# An antibody Fv against a PAAR domain protein

The binder covers a surface made of loops, where exposed aromatic and aliphatic side chains lie among polar residues and open stretches of backbone. This surface belongs to a PAAR domain-containing protein from Betaproteobacteria, and the binder is an antibody Fv. Every structure and outcome here comes from computer prediction, and none is measured in an experiment.

Target sequence: MAQRPVIRKGDTTSHGGVVVTGDETVVIFGQPMARVGDQVTCPRCNGTHVIVEGIETTGSDRKTALEGMKTSCGATLIASQRFYQLG

Starting design: VH: QVQLVQSGAEVKKPGASVKVSCKASGYTFIKAAINWVRQATGQGLEWMGGMLIRFGVTGYAQKFQGRVTMTTNTAISTAYMELSSLRSEDTAVYYCVRAVRVKVGGKTRYWYDPWGQGTLVTVSS VL: QSVLTQPPSASGTPGQRVTISCSGSSSNIGRNGASWYQQLPGTAPKLLIYSDNQRPSGVPDRFSGSKSGTSASLAIGGLQSEDEADYYCAANSDGSGLLLVFGGGTRLTVL

In silico complex, binder last:
């Protein structure tokens, strides 16, 4: 029903973190699209964090990350582009 | 033998909706993107939007935002474009087009081939 | 999205060489290259050139393409009457295979 922007490498989190990996085969405005399991930095939380929420897609073995979805430390993802959406 | 075959011509009244289908064969449907392009009689080509089918991710041209929906049924290798709130200026031939990713000299490039045969949609009162 | 600029018409006589220009920007042709499509009357467009100068199988070698900075050019050598068609340049604007922008088209007349 409601579409939400896709997350890419370089997008930020509500904790001030940054998504640092993505699917290099899917590039949107120059940055790879992010999936569950992609790495995220977090300035508030120790260690390495990952995206833990995503939406199932027909052709991918990893769920696609969308704006508002969570990381392993509880941060929410913030999209930097609103043109490409899923939902 | 790669082919996109579109549904037949349609005649609609203003305010109606139209849904054009595009059946793909000869390649792995989810590995490529499908774009939709229209052309009014005697006019140029106008990109409407498209889908990264593997992910269901869509992007629509601003002009059509809120009126266009692009979907797929991957089980039958078919893409759909639905345009609502039709007006006379929507009279055009509607094409689906496959985008294939290729590397040329280390750079990512796309080619747009094949095109569907086109679907004439006529909107008249 | 960016609009690519082509001359609205071009003409030549059989055997001549004709060029069709296409002007874009750094965000489309400059970054992503250009492609060219031939549209014969009453038919769908057909790919002629991709990635500036690459010719797919089945396209005669009298069709060639080039790019300089943010502009592209299609050249048709040995002009034949069947080359009378509309020609469109196109570019991807974001590197995704979507967001395709076109020129306004050039109608080529063979005199």

Residues are numbered sequentially along each chain, with no antibody numbering scheme. In the starting model, heavy-chain CDR-H2 lies across target V6, V26, M33, G59, S60, Y84 and L86, while heavy-chain T58 hydrogen bonds to target Q3 and the backbone of Q85. Light-chain CDR-L3 meets target F29, F83 and Y84. From the framework, heavy-chain W47 rests on target F83 and heavy-chain T74 on target T58.

Each mutant is made from the current lead and compared with it, beginning with the starting design.

## Light-chain L99D

How does predicted affinity change with light-chain L99D?

Result: Predicted affinity falls sharply, and the starting design remains the current lead.

The CDR-L3 leucine lies against target F29 and F83. With aspartate there, the model cannot place the binder reliably, so no new contacts can be described. A short, charged side chain is costly to strip of water and offers little to two phenyl rings, which probably accounts for the drop.

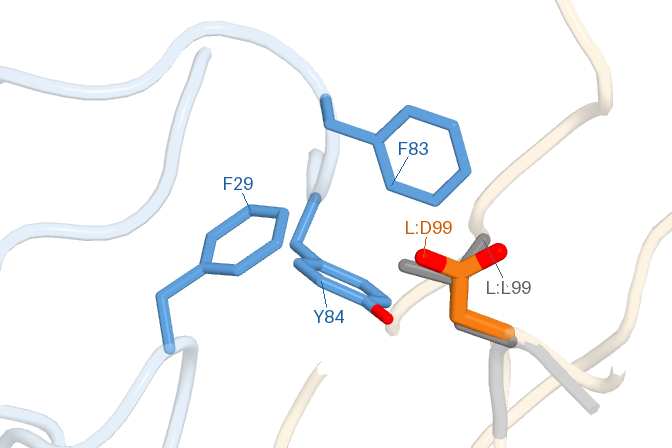
Light-chain L99D is shown with target F29, F83 and Y84, with the old side chain gray, the new one orange and target residues blue, as in the other close-ups. These views use one predicted model apiece and draw its polar contacts as dashes; only those that persist from model to model count as bonds in the text.

## Light-chain S96L

Is light-chain S96L predicted to be affinity-enhancing, affinity-reducing or neutral?

Result: It is predicted to be neutral and is not carried forward.

The serine in CDR-L3 hydrogen bonds to target Y84. Leucine gives up that bond but makes nonpolar contact with target V27, I28 and Y84. The exchange seems roughly even, suggesting that this position can meet the tyrosine through either its hydroxyl or its ring.

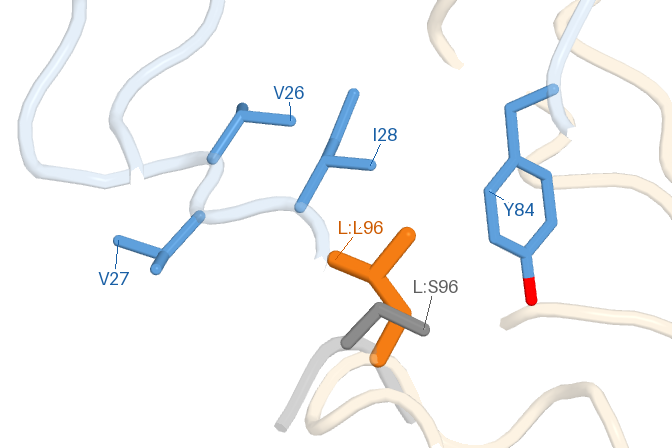
Light-chain S96L is shown with target V26, V27, I28 and Y84.

## Heavy-chain I30Y

Does heavy-chain I30Y cost anything in predicted binding?

Result: There is no cost; predicted binding holds, and the current lead stays.

The isoleucine in CDR-H1 only grazes target G59, whereas the larger tyrosine rests against target T58 and G59. Heavy-chain R54 also gains a backbone hydrogen bond with target T58, but heavy-chain V57 loses contact with target L86. The gains and the loss may cancel.

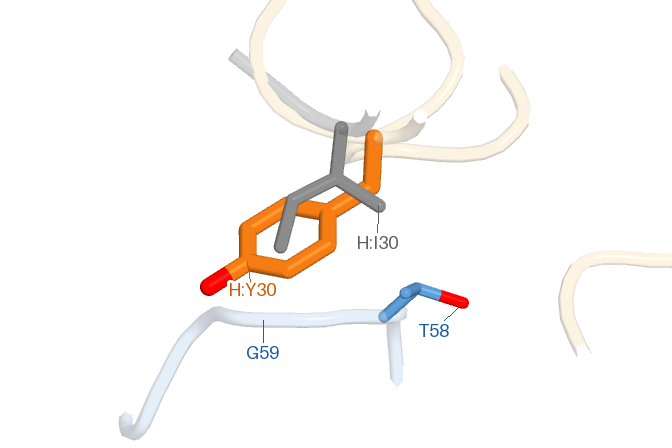
Heavy-chain I30Y is shown with target T58 and G59.

## Heavy-chain G56D, V57N and G59R with light-chain L99Y

How does a mutant with heavy-chain G56D, V57N and G59R and light-chain L99Y compare with the current lead?

Result: It probably underperforms by a wide margin in predicted binding, and is dropped.

In the current lead's CDR-H2, heavy-chain G56 brushes target Q85 and L86, and heavy-chain G59 brushes target F83 and Y84. Heavy-chain V57 sits against target V6, Y84 and L86, and light-chain L99 against target F29 and F83. The mutant has no dependable modelled placement. A polar asparagine in a greasy site, or bulk where glycine and leucine fit, could be responsible, but no single mutation can be blamed.

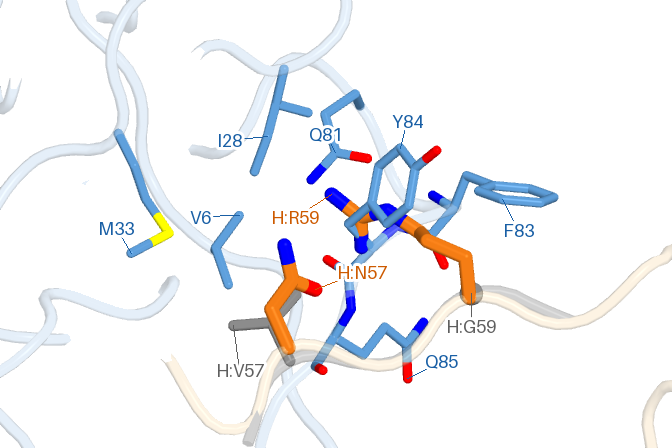
Heavy-chain V57N and G59R are shown near target V6, M33, F83 and Y84, with the mutant laid onto the earlier design's pose.

## Light-chain L98E

Does light-chain L98E enhance predicted binding?

Result: No, it reduces predicted binding, so the leucine stays.

This CDR-L3 leucine leans on target Y84. With glutamate, the binder's position becomes too uncertain to read contacts from. The likely problem is that a carboxylate makes a poor substitute for hydrocarbon beside an aromatic ring.

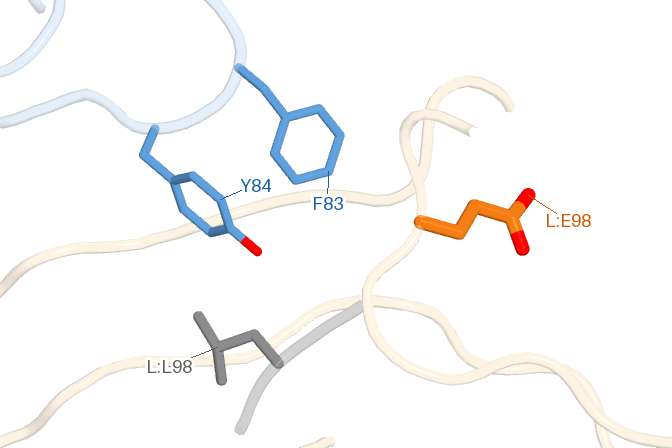
Light-chain L98E is shown with target F83 and Y84, with the mutant laid onto the earlier design's pose.

## Light-chain N92T

Is light-chain N92T bad news for predicted binding?

Result: No, it is good news: predicted binding improves, and this mutant becomes the current lead.

Neither asparagine nor threonine at this CDR-L3 position keeps contact with the target. Elsewhere, light-chain D94 gains a hydrogen bond to the backbone of target F29, and heavy-chain R54 forms a salt bridge with target D23. The branched threonine may adjust the loop and the seating of the Fv, though that indirect effect is only an inference.

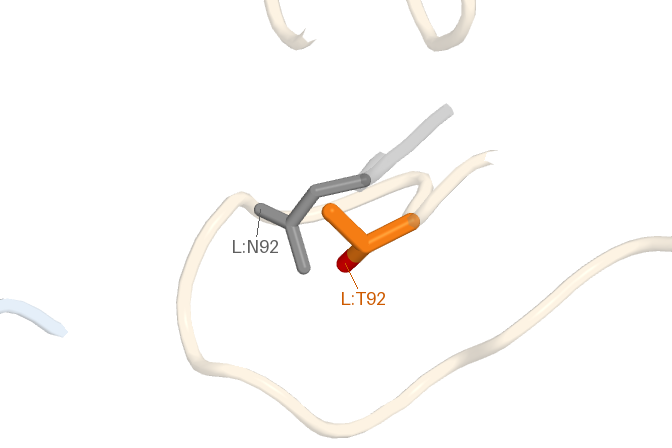
Light-chain N92T is shown, with no target residue close enough to be drawn.

## Heavy-chain I30T

What happens to predicted affinity with heavy-chain I30T?

Result: Predicted affinity falls, and the current lead is unchanged.

Isoleucine skims target G59, and threonine makes similarly faint contact with target T58 and G59. Heavy-chain R101 in CDR-H3 gains contact with target T25, while light-chain D94 loses its new bond to the backbone of target F29. That distant loss may matter, but the contacts at the mutated position do not explain the decline.

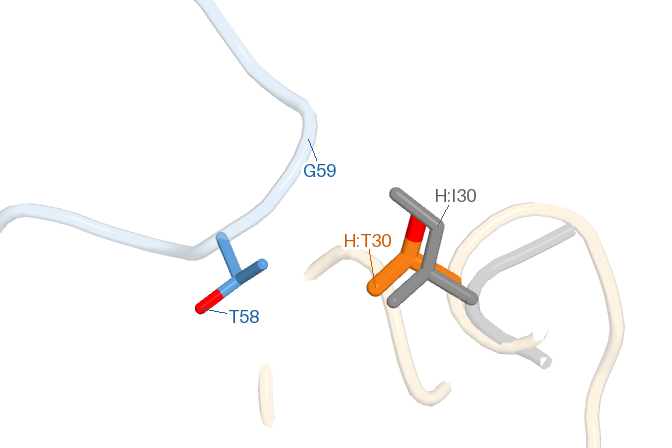
Heavy-chain I30T is shown with target T58 and G59.

## Heavy-chain F55Y

Should heavy-chain F55Y be classed as affinity-enhancing, affinity-reducing or neutral in the predictions?

Result: It is predicted to be strongly affinity-reducing, so this mutant is set aside.

The CDR-H2 phenylalanine nestles among target V26, M33 and S60. Tyrosine keeps those contacts and adds a hydrogen bond to target D23, and heavy-chain I30 settles against target G59. However, heavy-chain T58 loses its bond to target Q3, and light-chain D94 trades its bond to the backbone of target F29 for one between the two backbones. Accommodating the hydroxyl may shift the binder in this setting, although these changes do not clearly explain so large a drop.

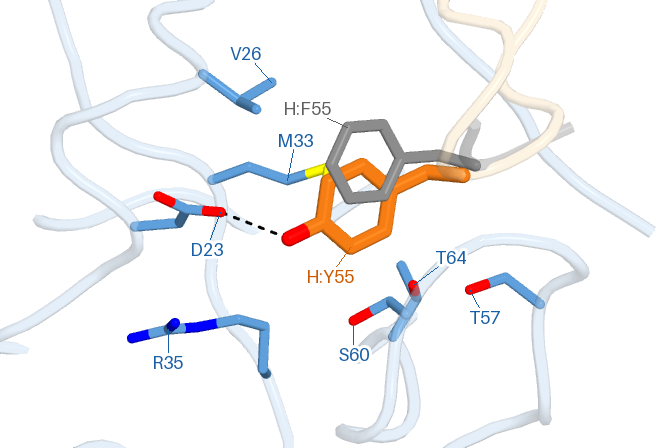
Heavy-chain F55Y is shown with target D23, V26, M33, R35 and S60.

## Heavy-chain I30T, F55Y, G56E and K103R

Is there a predicted binding cost to combining heavy-chain I30T, F55Y, G56E and K103R?

Result: No, the combination gains predicted binding, and all four mutations enter the current lead.

Heavy-chain T30 rests on target G59, which isoleucine only skimmed. Heavy-chain Y55 keeps the phenylalanine's contacts, hydrogen bonds to target D23, and also presses against target D23 and R35. Heavy-chain E56 lies against target T57, whereas glycine brushed target Q85 and L86. Neither lysine nor arginine at heavy-chain 103, in CDR-H3, holds on to the target.

Elsewhere, heavy-chain R54 meets target S60, heavy-chain R101 meets target T25, and heavy-chain T74 hydrogen bonds to target T58. Since I30T and F55Y each lower predicted binding alone, their effects appear to depend on context. Perhaps the glutamate reseats CDR-H2 so that the tyrosine fits better, but no mutant isolates the source of the gain.

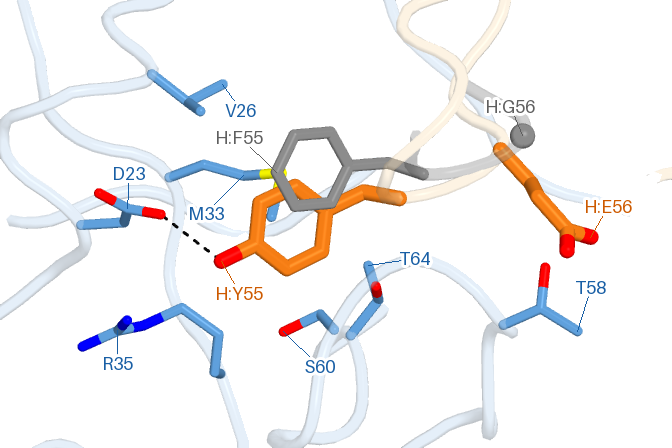
Heavy-chain F55Y and G56E are shown with target D23, V26, M33, R35, T58 and S60.

## Heavy-chain V57I

How does heavy-chain V57I measure up against the current lead?

Result: It probably matches the current lead in predicted binding, and valine is kept.

Both branched side chains sit against target V6 and Y84, so the extra carbon finds no new partner. Light-chain S96 gains contact with target Y84. Meanwhile, heavy-chain R54 loses its salt bridge and heavy-chain Y55 its close fit with target D23, and heavy-chain T30 lifts off target G59. The site seems to tolerate either aliphatic residue.

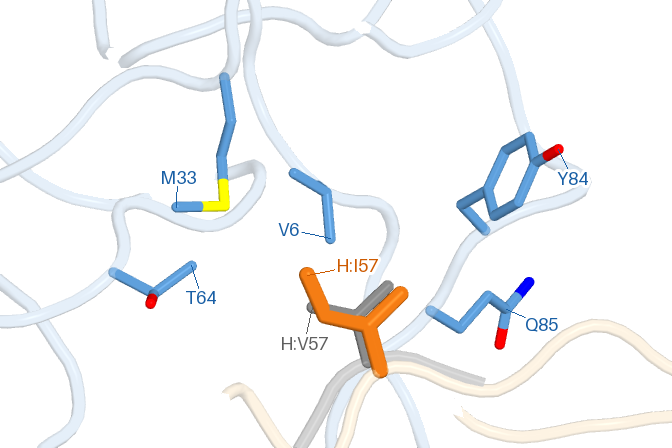
Heavy-chain V57I is shown with target V6, M33 and Y84.

## Light-chain G95N

Does the light-chain G95N mutant enhance predicted binding?

Result: Yes, it enhances predicted binding greatly and becomes the current lead.

Glycine and asparagine alike make only glancing contact with target V27. Next door in CDR-L3, light-chain S96 comes to rest against target Y84, while light-chain D94 stops leaning on that residue but keeps its hydrogen bond to it. Replacing a flexible glycine might steady the loop, but the contacts alone do not account for a gain this large.

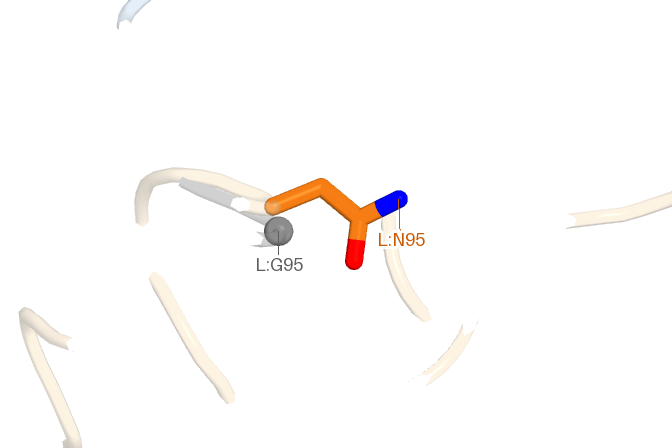
Light-chain G95N is shown, with no target residue near enough to appear.

## Heavy-chain G59R and R101V with light-chain D94E and L99P

Are heavy-chain G59R and R101V, together with light-chain D94E and L99P, bad news for predicted binding?

Result: Yes, very bad news: predicted binding drops steeply, and none is carried forward.

The binder docks differently. Heavy-chain R59 lies against target V26, where glycine grazed target F83, and heavy-chain V101 lacks the arginine's contact with target T25. Light-chain E94 meets target T58 in place of the aspartate's bonds to target F29 and Y84. Light-chain P99 has no lasting partner, whereas leucine touched target F29 and F83. Losing the CDR-L3 hold on the aromatic residues is a plausible cause, but the four effects cannot be separated.

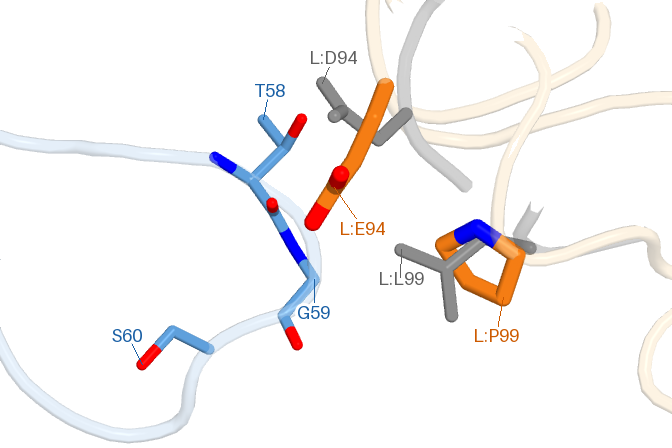
Light-chain D94E and L99P are shown with target T58, G59 and S60, with the old binder laid onto the new pose.

## Heavy-chain Y55E and T58V with light-chain D94K and L99F

Which way does predicted affinity move with heavy-chain Y55E and T58V plus light-chain D94K and L99F?

Result: Predicted affinity falls a long way, and the current lead stands.

The binder again takes another orientation. Heavy-chain E55 lies by target Y84, away from the tyrosine's site around target V26 and M33. Heavy-chain V58 pairs its backbone with target V27, replacing the threonine's bonds to target Q3 and Q85. Light-chain K94 leaves target F29 and Y84 for target T58, and light-chain F99 leaves target F29 and F83 for target V26. Removing a ring and a hydroxyl while reversing a charge probably disturbs too many anchors at once, though the share of each is unknown.

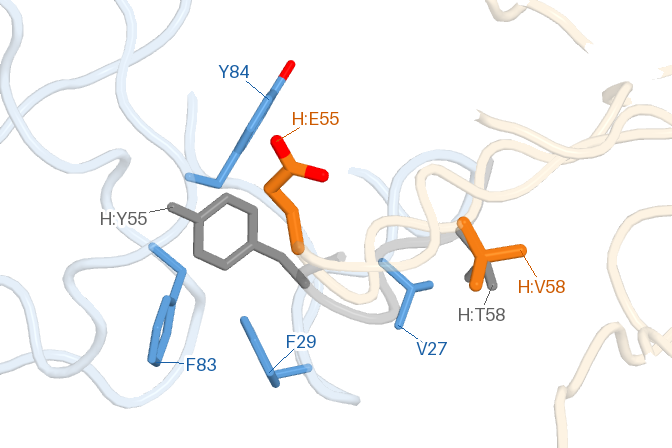
Heavy-chain Y55E and T58V are shown with target V27, F29, F83 and Y84, with the old binder laid onto the new pose.

## Heavy-chain R54H

Do the predictions make heavy-chain R54H affinity-enhancing, affinity-reducing or neutral?

Result: It is predicted to be affinity-reducing, so arginine stays.

The CDR-H2 arginine forms a salt bridge with target D23, hydrogen bonds to target T25, bonds through its backbone to target T57, and touches target S60. Histidine keeps the target T57 and S60 contacts, lies against target G59, and bonds to the backbone of target G59 and S60. Shorter and mostly uncharged, it no longer engages target D23 or T25. Losing both probably explains the decline, since heavy-chain V57I gives up the salt bridge with little predicted effect.

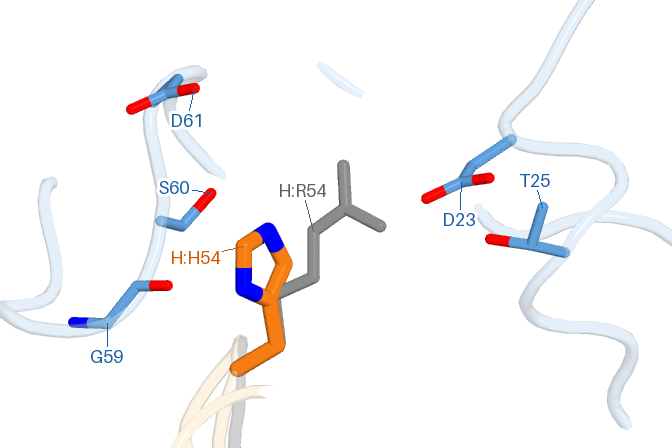
Heavy-chain R54H is shown with target D23, T25, G59 and S60.

## Heavy-chain Y55P and G59W with light-chain S96I and L98Y

Do heavy-chain Y55P and G59W, with light-chain S96I and L98Y, cost any predicted binding?

Result: Yes, a great deal of predicted binding is lost, and the mutant is discarded.

The Fv sits in a different position. Heavy-chain P55 contacts target F29, F83 and Y84 instead of the tyrosine's site around target D23, V26 and M33. Heavy-chain W59 lies against target V26 and Y84, where glycine only brushed target F83. Light-chain I96 and Y98 both lose target Y84: the first moves to target T57, and the second finds no stable partner. Proline may distort CDR-H2 and tryptophan may crowd the interface, but neither is tested alone.

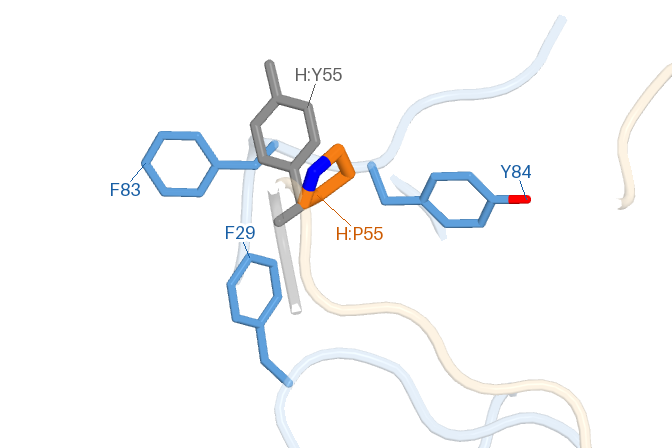
Heavy-chain Y55P is shown with target F29, F83 and Y84, with the old binder laid onto the new pose.

## The final design

The best design carries heavy-chain I30T, F55Y, G56E and K103R with light-chain N92T and G95N. Its predicted binding is far better than that of the starting design, and its interface is modelled with confidence.

Final sequence: VH: QVQLVQSGAEVKKPGASVKVSCKASGYTFTKAAINWVRQATGQGLEWMGGMLIRYEVTGYAQKFQGRVTMTTNTAISTAYMELSSLRSEDTAVYYCVRAVRVRVGGKTRYWYDPWGQGTLVTVSS VL: QSVLTQPPSASGTPGQRVTISCSGSSSNIGRNGASWYQQLPGTAPKLLIYSDNQRPSGVPDRFSGSKSGTSASLAIGGLQSEDEADYYCAATSDNSGLLLVFGGGTRLTVL

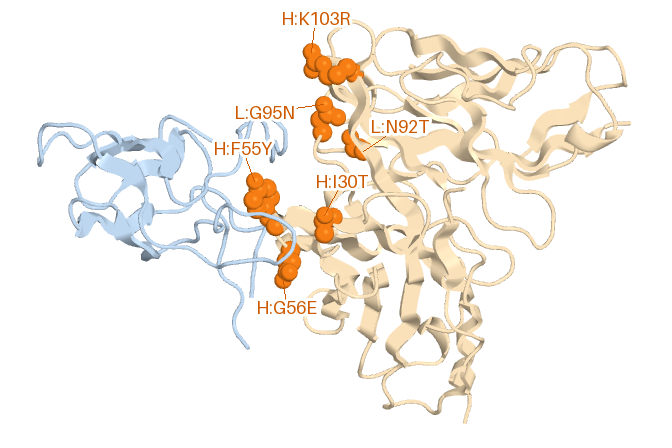
The whole final complex is shown with the target pale blue, the binder pale orange and the side chains that differ from the start as orange spheres.

## What this target wants from a binder

The predictions favor nonpolar cover for target F29, F83 and Y84, supplied by light-chain L98 and L99 and heavy-chain W47. Heavy-chain 57 accepts valine or isoleucine against target V6 and Y84. Light-chain D94 adds hydrogen bonds to target F29 and Y84, while light-chain 96 tolerates serine or leucine. Just off the interface, the predictions prefer threonine at light-chain 92 and, strongly, asparagine at light-chain 95.

In CDR-H2, they favor a long, positive side chain at heavy-chain 54, reaching target D23 and T25, and an aromatic ring at heavy-chain 55 against target V26, M33 and S60. Tyrosine there is favored only in the combination with heavy-chain T30, E56 and R103. Heavy-chain T58 contributes hydrogen bonds to target Q3 and the backbone of Q85.

The predictions argue against acidic residues at light-chain 98 or 99 and against histidine at heavy-chain 54. They also disfavor replacing several anchors at once. Every mutant with a bulky residue in place of heavy-chain G59 fares badly in the models, though always alongside other mutations.